Target, a PqqD family protein from Bacillota: MKKNNNVISENYLERKPARPEGISWSADENGIVTLDIENTGAFNRIAQKLLKKPKVTHIHLDEIGSFVWPLLDGEKNIIELGKEVEKHFGEKANPLYERLAKYFQILDSYHFVEWK

Starting binder, a nanobody: DVQLQASGGGSVQAGGSLRLSCVASQNITTIAWMGWYRQVPGSQRERVALINPKHTLYAGSVEGRFTISRDNAKNSIYLQMNNLKPEDSAVYYCRAITSPDYWGQGTQVTVSS

The target site combines a helical surface (Phe67, Pro70, Leu71, His88), a stretch of strand and loop from Ile23 to Val33, and charged residues including Arg19 and Asp73. Numbering runs sequentially along each chain, not by an antibody scheme, and every substitution is in the binder. All structures and outcomes here are computed predictions, with no binding measured.

## Trial 1

Problem: Asp101 in CDR3 forms a salt bridge with target Arg19. What does Asp101→Ser do?

Solution: The variant ranks lower. Serine makes no steady contact, and the lost charge pair probably explains the drop.

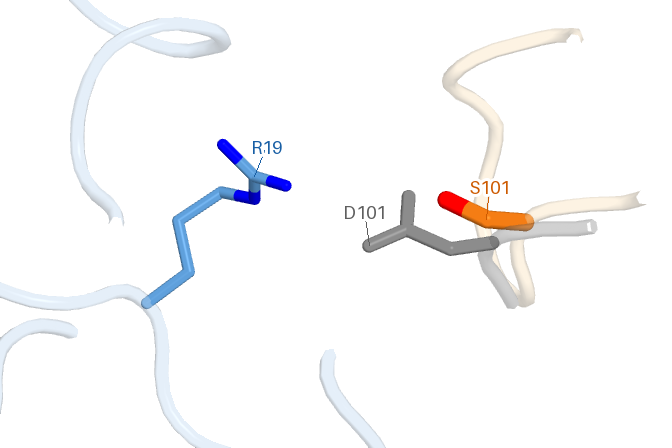
Asp101→Ser beside target Arg19, with the old side chain gray, the new one orange and target residues blue. Only one of the repeated predictions is pictured each time, with dashes for its possible hydrogen bonds; the text follows the consensus of the predictions, so the two can differ.

## Trial 2

Problem: Trp33 in CDR1 rests against target Phe67 and Pro70, while Lys54 in CDR2 grazes target Asn30 and Glu63. How does Trp33→Val + Lys54→Leu fare?

Solution: It is predicted to impair binding severely. No reliable placement emerges. Valine may be too small to replace the ring, though either substitution could be responsible.

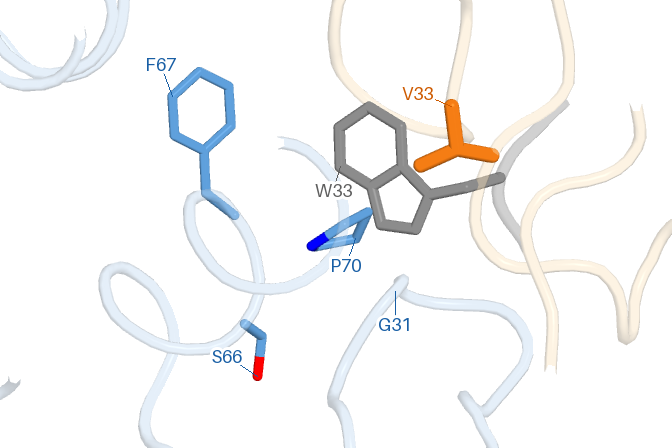
Trp33→Val with target Gly31, Ser66, Phe67 and Pro70.

## Trial 3

Problem: Leu57 in CDR2 contacts target Phe67 and Leu71. Ser99 in CDR3 meets target Trp25 and hydrogen-bonds to the target's Ile23 backbone. What follows from Leu57→Ile + Ser99→Trp?

Solution: The pair ranks higher and becomes the running best. Isoleucine keeps both hydrophobic contacts. Tryptophan adds a hydrogen bond to the target's Glu21 backbone and spreads over target Ile23, Ser24 and Trp25, while binder Asp101 loses its salt bridge. Broader coverage may help, but neither substitution is isolated.

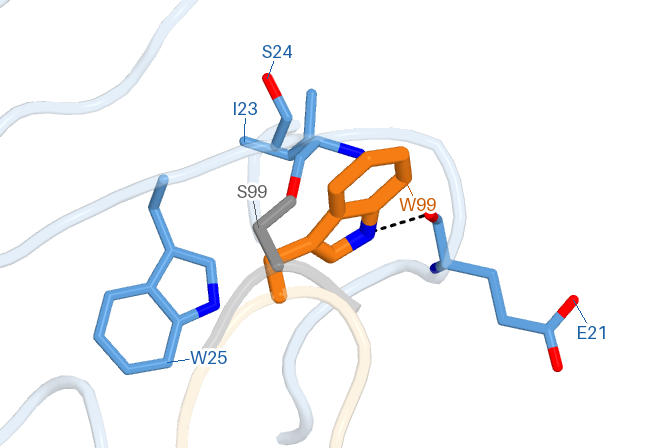
Ser99→Trp with target Glu21, Ile23, Ser24 and Trp25.

## Trial 4

Problem: Asp101 now only brushes target Arg19. What happens with Asp101→Gly?

Solution: A much weaker binder is expected, and its position becomes uncertain. Glycine may loosen CDR3 as well as removing a charge attracted to the arginine.

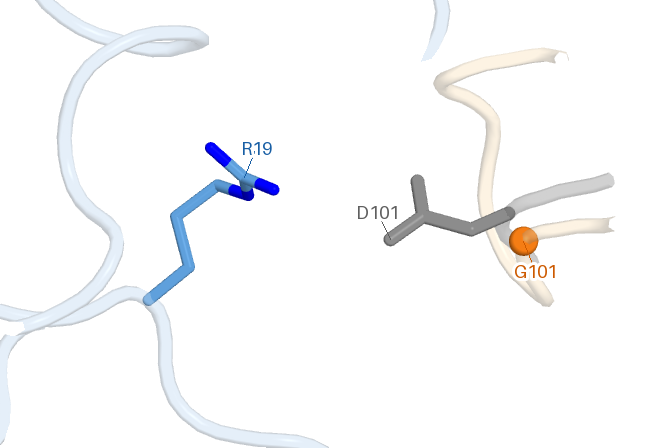
Asp101→Gly with target Arg19.

## Trial 5

Problem: Ala32 in CDR1 lightly touches target Ala27, Asp28 and Gly31. How does Ala32→Gly compare?

Solution: It ranks far lower. Only the faint contact with target Gly31 disappears, which hardly explains this. Added loop flexibility might.

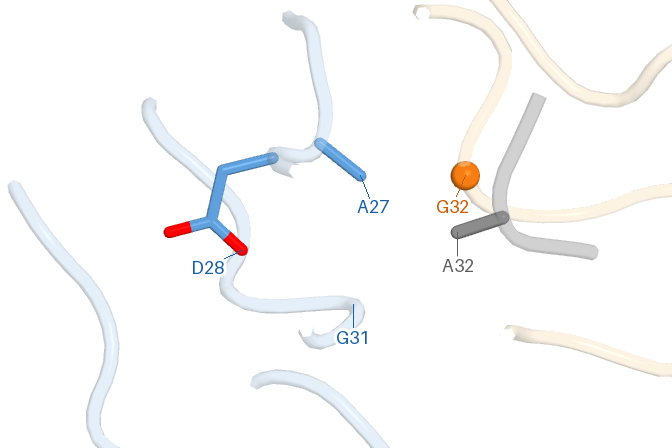
Ala32→Gly with target Ala27, Asp28 and Gly31.

## Trial 6

Problem: Ile57 sits against target Phe67 and Leu71. What is the effect of Ile57→His?

Solution: It is expected to hurt badly. No dependable complex is predicted, perhaps because a polar ring suits this hydrophobic patch poorly.

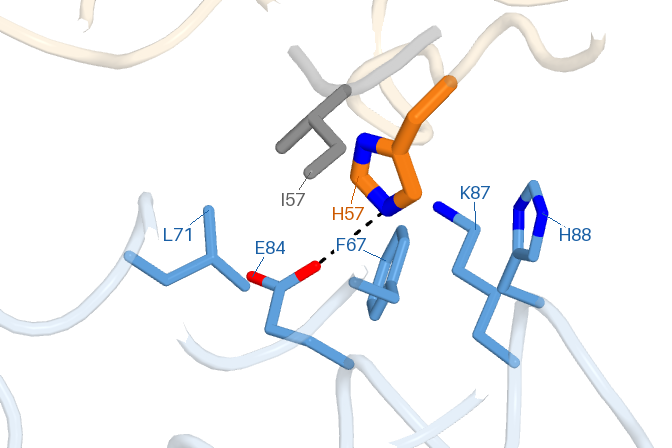
Ile57→His with target Phe67, Leu71, Glu84 and His88.

## Trial 7

Problem: Leu50 in CDR2 grazes target Leu71, and Trp99 covers target Ile23 through Trp25. What does Leu50→Phe + Trp99→Val do?

Solution: It is predicted to diminish binding sharply. Phenylalanine gains nothing, and valine keeps only target Trp25, losing both backbone hydrogen bonds. That loss, or crowding by phenylalanine, may outweigh binder Asp101's restored salt bridge and binder Pro53's renewed contact with target Asn30.

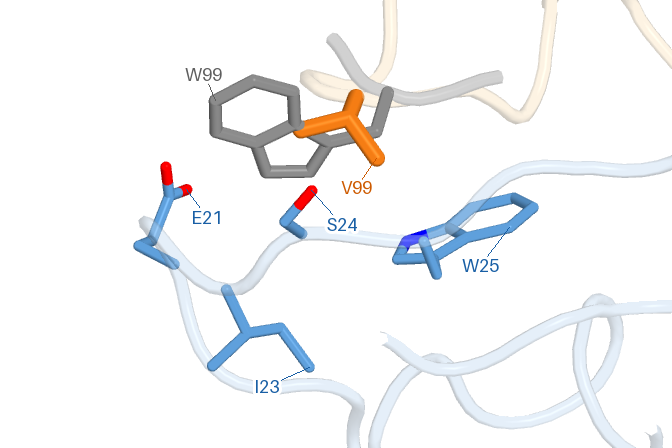
Trp99→Val with target Glu21, Ile23, Ser24 and Trp25.

## Trial 8

Problem: Thr30 in CDR1 skims target Ala27, and Ile97 in CDR3 lies against target Trp25 and Pro70. Where does Thr30→Ser + Ile97→Met rank?

Solution: Far lower, with no convincing docking. Flexible methionine may fit those rings less snugly than branched isoleucine, but serine could contribute too.

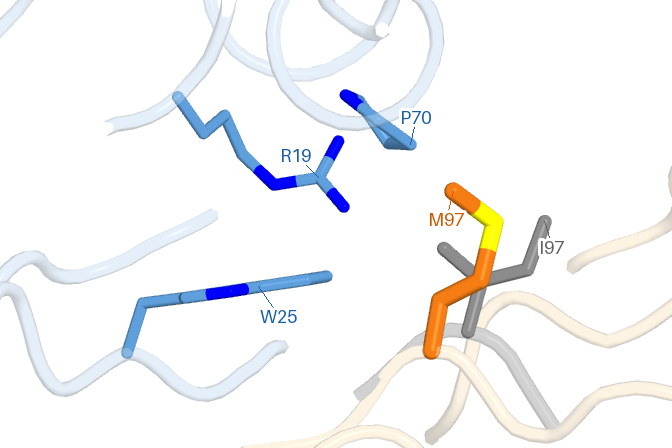
Ile97→Met with target Arg19, Trp25 and Pro70.

## Trial 9

Problem: In CDR2, Pro53 just reaches target Glu29, and Thr56's backbone hydrogen-bonds to target His88. What about Pro53→Glu + Thr56→Ser?

Solution: Much weaker binding is expected, and the placement is unreliable. Possibly the loop needs proline's rigidity, or the two glutamates repel.

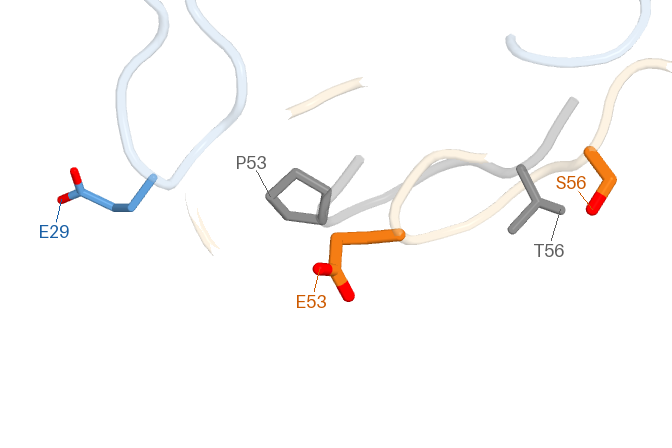
Pro53→Glu + Thr56→Ser with target Glu29.

## Trial 10

Problem: Ile57 contacts target Phe67 and Leu71, while Thr98 in CDR3 brushes target Trp25. How does Ile57→Arg + Thr98→Met fare?

Solution: The pair is predicted to impair binding greatly. No trustworthy arrangement results. A long, charged side chain on the hydrophobic patch is one plausible cause.

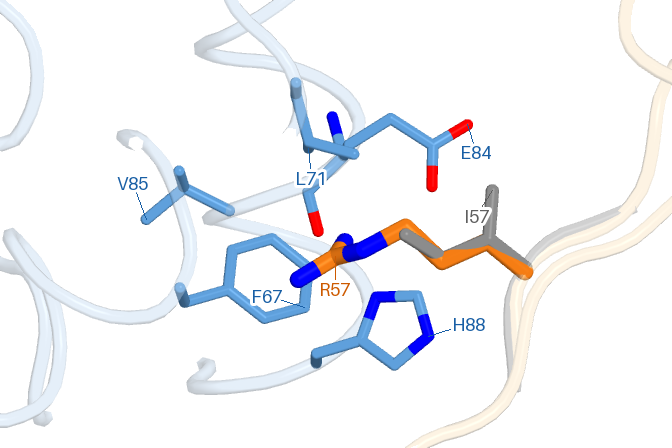
Ile57→Arg, overlaid on the earlier design's pose, with target Phe67, Leu71, Glu84 and His88.

## Trial 11

Problem: His55 in CDR2 nestles against target Phe67, His88 and Phe89, and Ile57 against target Phe67 and Leu71. What does His55→Tyr + Ile57→Leu do?

Solution: The design ranks lower. Tyrosine keeps the same partners, while leucine trades target Phe67 for His88. Either change in shape may worsen the fit.

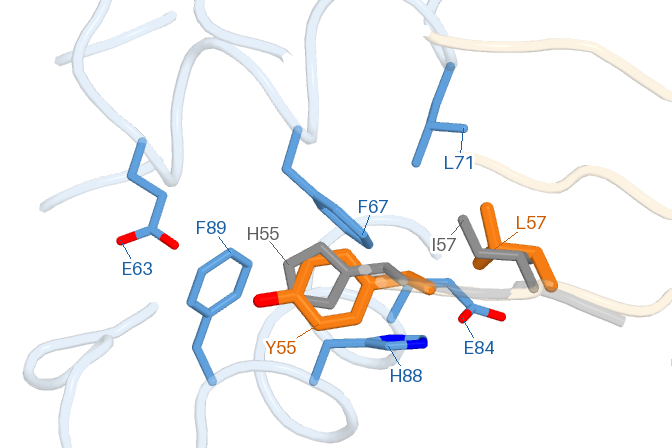
His55→Tyr + Ile57→Leu with target Phe67, Leu71, His88 and Phe89.

## Trial 12

Problem: Trp33 leans on target Phe67 and Pro70. What follows from Trp33→His?

Solution: It is predicted to boost binding and joins the running best. Histidine leaves target Phe67, keeps target Pro70, and both touches target Gly31 and hydrogen-bonds to its backbone. Binder Pro53 regains target Asn30, and binder Asp101 its salt bridge. The smaller polar ring may let the loops settle closer.

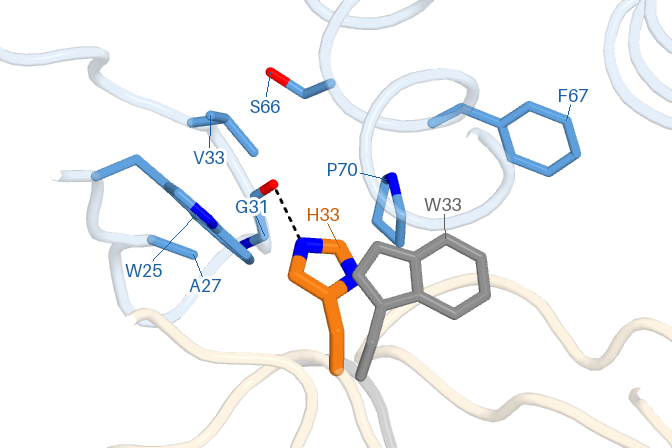
Trp33→His with target Gly31, Phe67 and Pro70.

## Trial 13

Problem: Ile97 contacts target Trp25 and Pro70, and Thr98 grazes that tryptophan. How does Ile97→Gly + Thr98→Asp compare?

Solution: It ranks far lower, without a well-defined complex. Stripping away a hydrophobic side chain and adding charge nearby could both be costly.

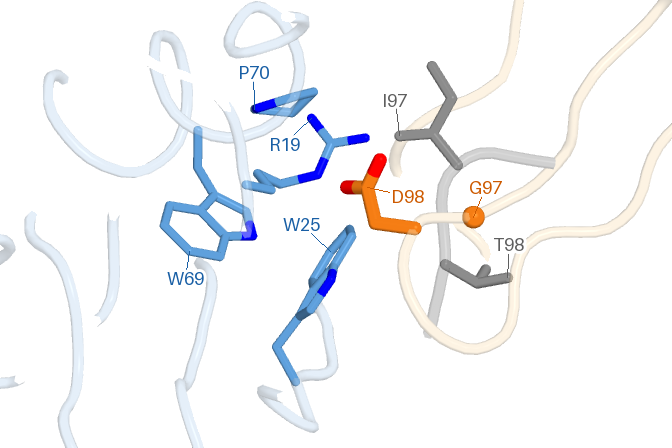
Ile97→Gly + Thr98→Asp, overlaid on the earlier design's pose, with target Arg19, Trp25, Trp69 and Pro70.

## Trial 14

Problem: Thr30 skims target Ala27, and His33 engages target Gly31 and Pro70. What happens with Thr30→Leu + His33→Tyr?

Solution: The pair is expected to hurt. Leucine stays peripheral. Tyrosine adds contacts with target Ala27 and Val33 and a hydrogen bond to the target's Ser66 backbone, but binder Asp101 loses its salt bridge. As with tryptophan, a larger ring may hold CDR3 away.

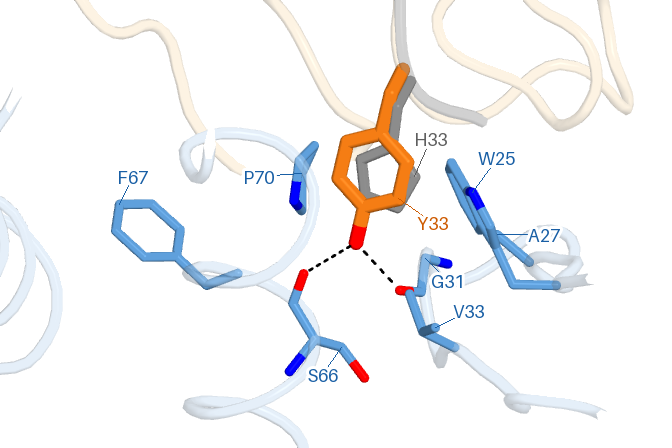
His33→Tyr with target Ala27, Gly31, Val33, Ser66 and Pro70.

## Trial 15

Problem: Asn52 in CDR2 brushes target Phe67. Trp99 covers target Ile23 through Trp25 and hydrogen-bonds to the target backbone at Glu21 and Ile23. What does Asn52→Ser + Trp99→Ser do?

Solution: It is predicted to improve binding and becomes the running best. Ser52 has no steady contact, and Ser99 retains only target Trp25 and the bond to target Ile23.

Elsewhere, binder Leu50 reaches target Pro70, and binder Arg47 gains a backbone hydrogen bond to target Glu75. However, binder Glu46 nears that like charge, and binder Lys54 loses a salt bridge with target Glu63. The nanobody may have shifted into a better overall fit, through either substitution or both.

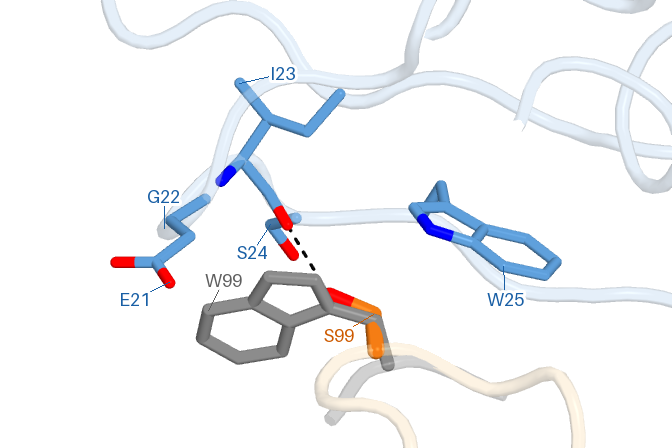
Trp99→Ser with target Glu21 through Trp25.

## Trial 16

Problem: Ile57 now meets target Phe67, Leu71 and Glu84. What is the effect of Ile57→Ala?

Solution: A weaker binder is expected. Alanine only grazes target Leu71 and Glu84, and binder Asp101's salt bridge breaks. A methyl group seems too small for this patch.

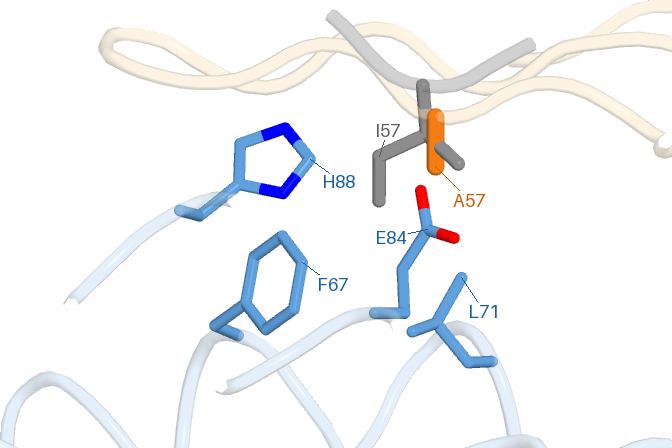
Ile57→Ala with target Phe67, Leu71, Glu84 and His88.

## Trial 17

Problem: Arg95 in CDR3 pairs with target Asp73 but lies near like-charged target Arg19. Ser99 engages target Ile23 and Trp25. How does Arg95→Lys + Ser99→Leu fare?

Solution: It is predicted to diminish binding. Lysine loses the salt bridge yet stays near the arginine. Leucine touches target Ile23 and Ser24 without hydrogen bonding, and binder His33 leaves target Gly31. These polar losses probably account for the drop.

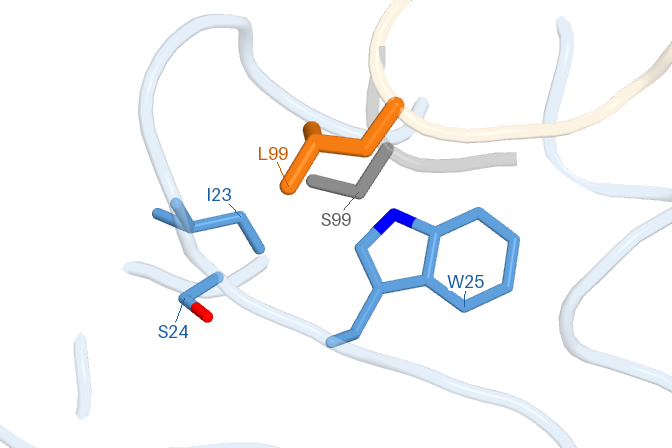
Ser99→Leu with target Ile23, Ser24 and Trp25.

## Trial 18

Problem: Ile97 rests on target Trp25 and Pro70, and Asp101 pairs with target Arg19. What about Ile97→Val + Asp101→Val?

Solution: The variant ranks lower. Val97 keeps both partners, but Val101 has no steady contact and binder His33 loses its hydrogen bond. The missing charge is a likely contributor, as in trial 1.

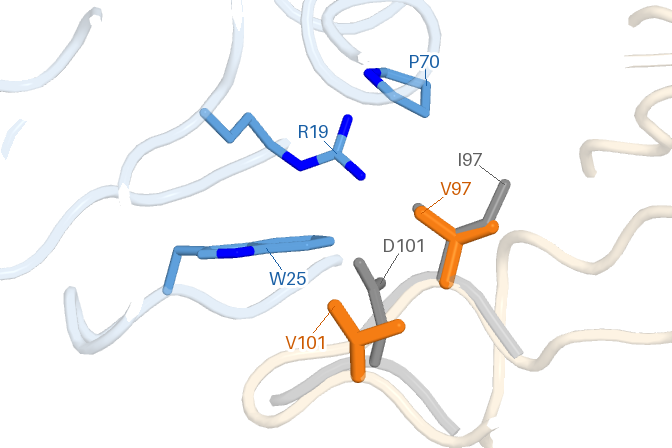
Ile97→Val + Asp101→Val with target Arg19, Trp25 and Pro70.

## Trial 19

Problem: His33 engages target Gly31 and Pro70, while Ile57 meets target Phe67, Leu71 and Glu84. What does His33→Gln + Ile57→Phe do?

Solution: It is expected to hurt greatly, leaving the binding geometry unresolved. Glutamine lacks histidine's ring and phenylalanine may be too bulky, but their effects cannot be separated.

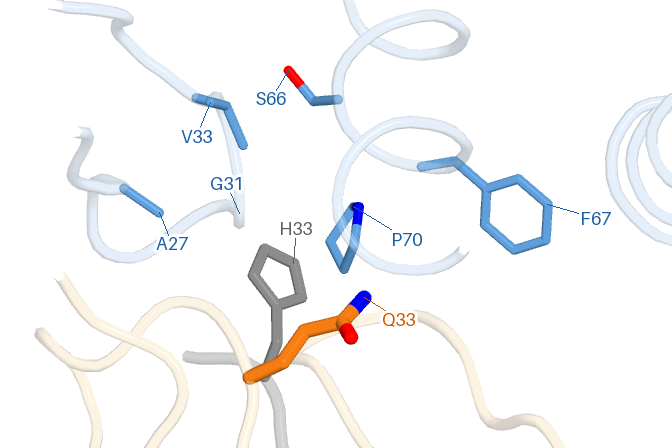
His33→Gln with target Gly31, Phe67 and Pro70.

## The final design

The overall best comes from trial 15 and ranks far higher than the start, with a confidently predicted interface. It carries Trp33→His + Asn52→Ser + Leu57→Ile, position 99 having returned to serine.

Final sequence: DVQLQASGGGSVQAGGSLRLSCVASQNITTIAHMGWYRQVPGSQRERVALISPKHTIYAGSVEGRFTISRDNAKNSIYLQMNNLKPEDSAVYYCRAITSPDYWGQGTQVTVSS

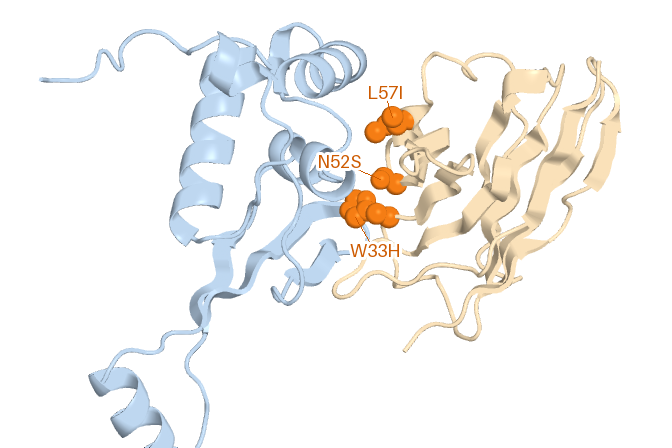
The final complex, with the target pale blue, the binder pale orange and side chains that differ from the start as orange spheres.

## What this target wants

The predictions favor medium-sized, branched hydrophobic side chains at two binder positions: Ile57 against target Phe67 and Leu71, and Ile97 against target Trp25 and Pro70. They also favor compact, polar His33, which bonds to the target's Gly31 backbone. Binder His55 contacts the target's aromatic cluster, and Ser99, alongside Ser52, suffices to bond to the target's Ile23 backbone. Around these, binder Asp101 pairs with target Arg19, and binder Arg47 and Arg95 with target Asp73.

The predictions disfavor removing the binder's charge at 101, glycine at 32 or 101, and tiny or polar residues at 57. Paired substitutions also argue, less directly, against bulk or charge at 57, replacing Ile97, and aliphatic residues at 99.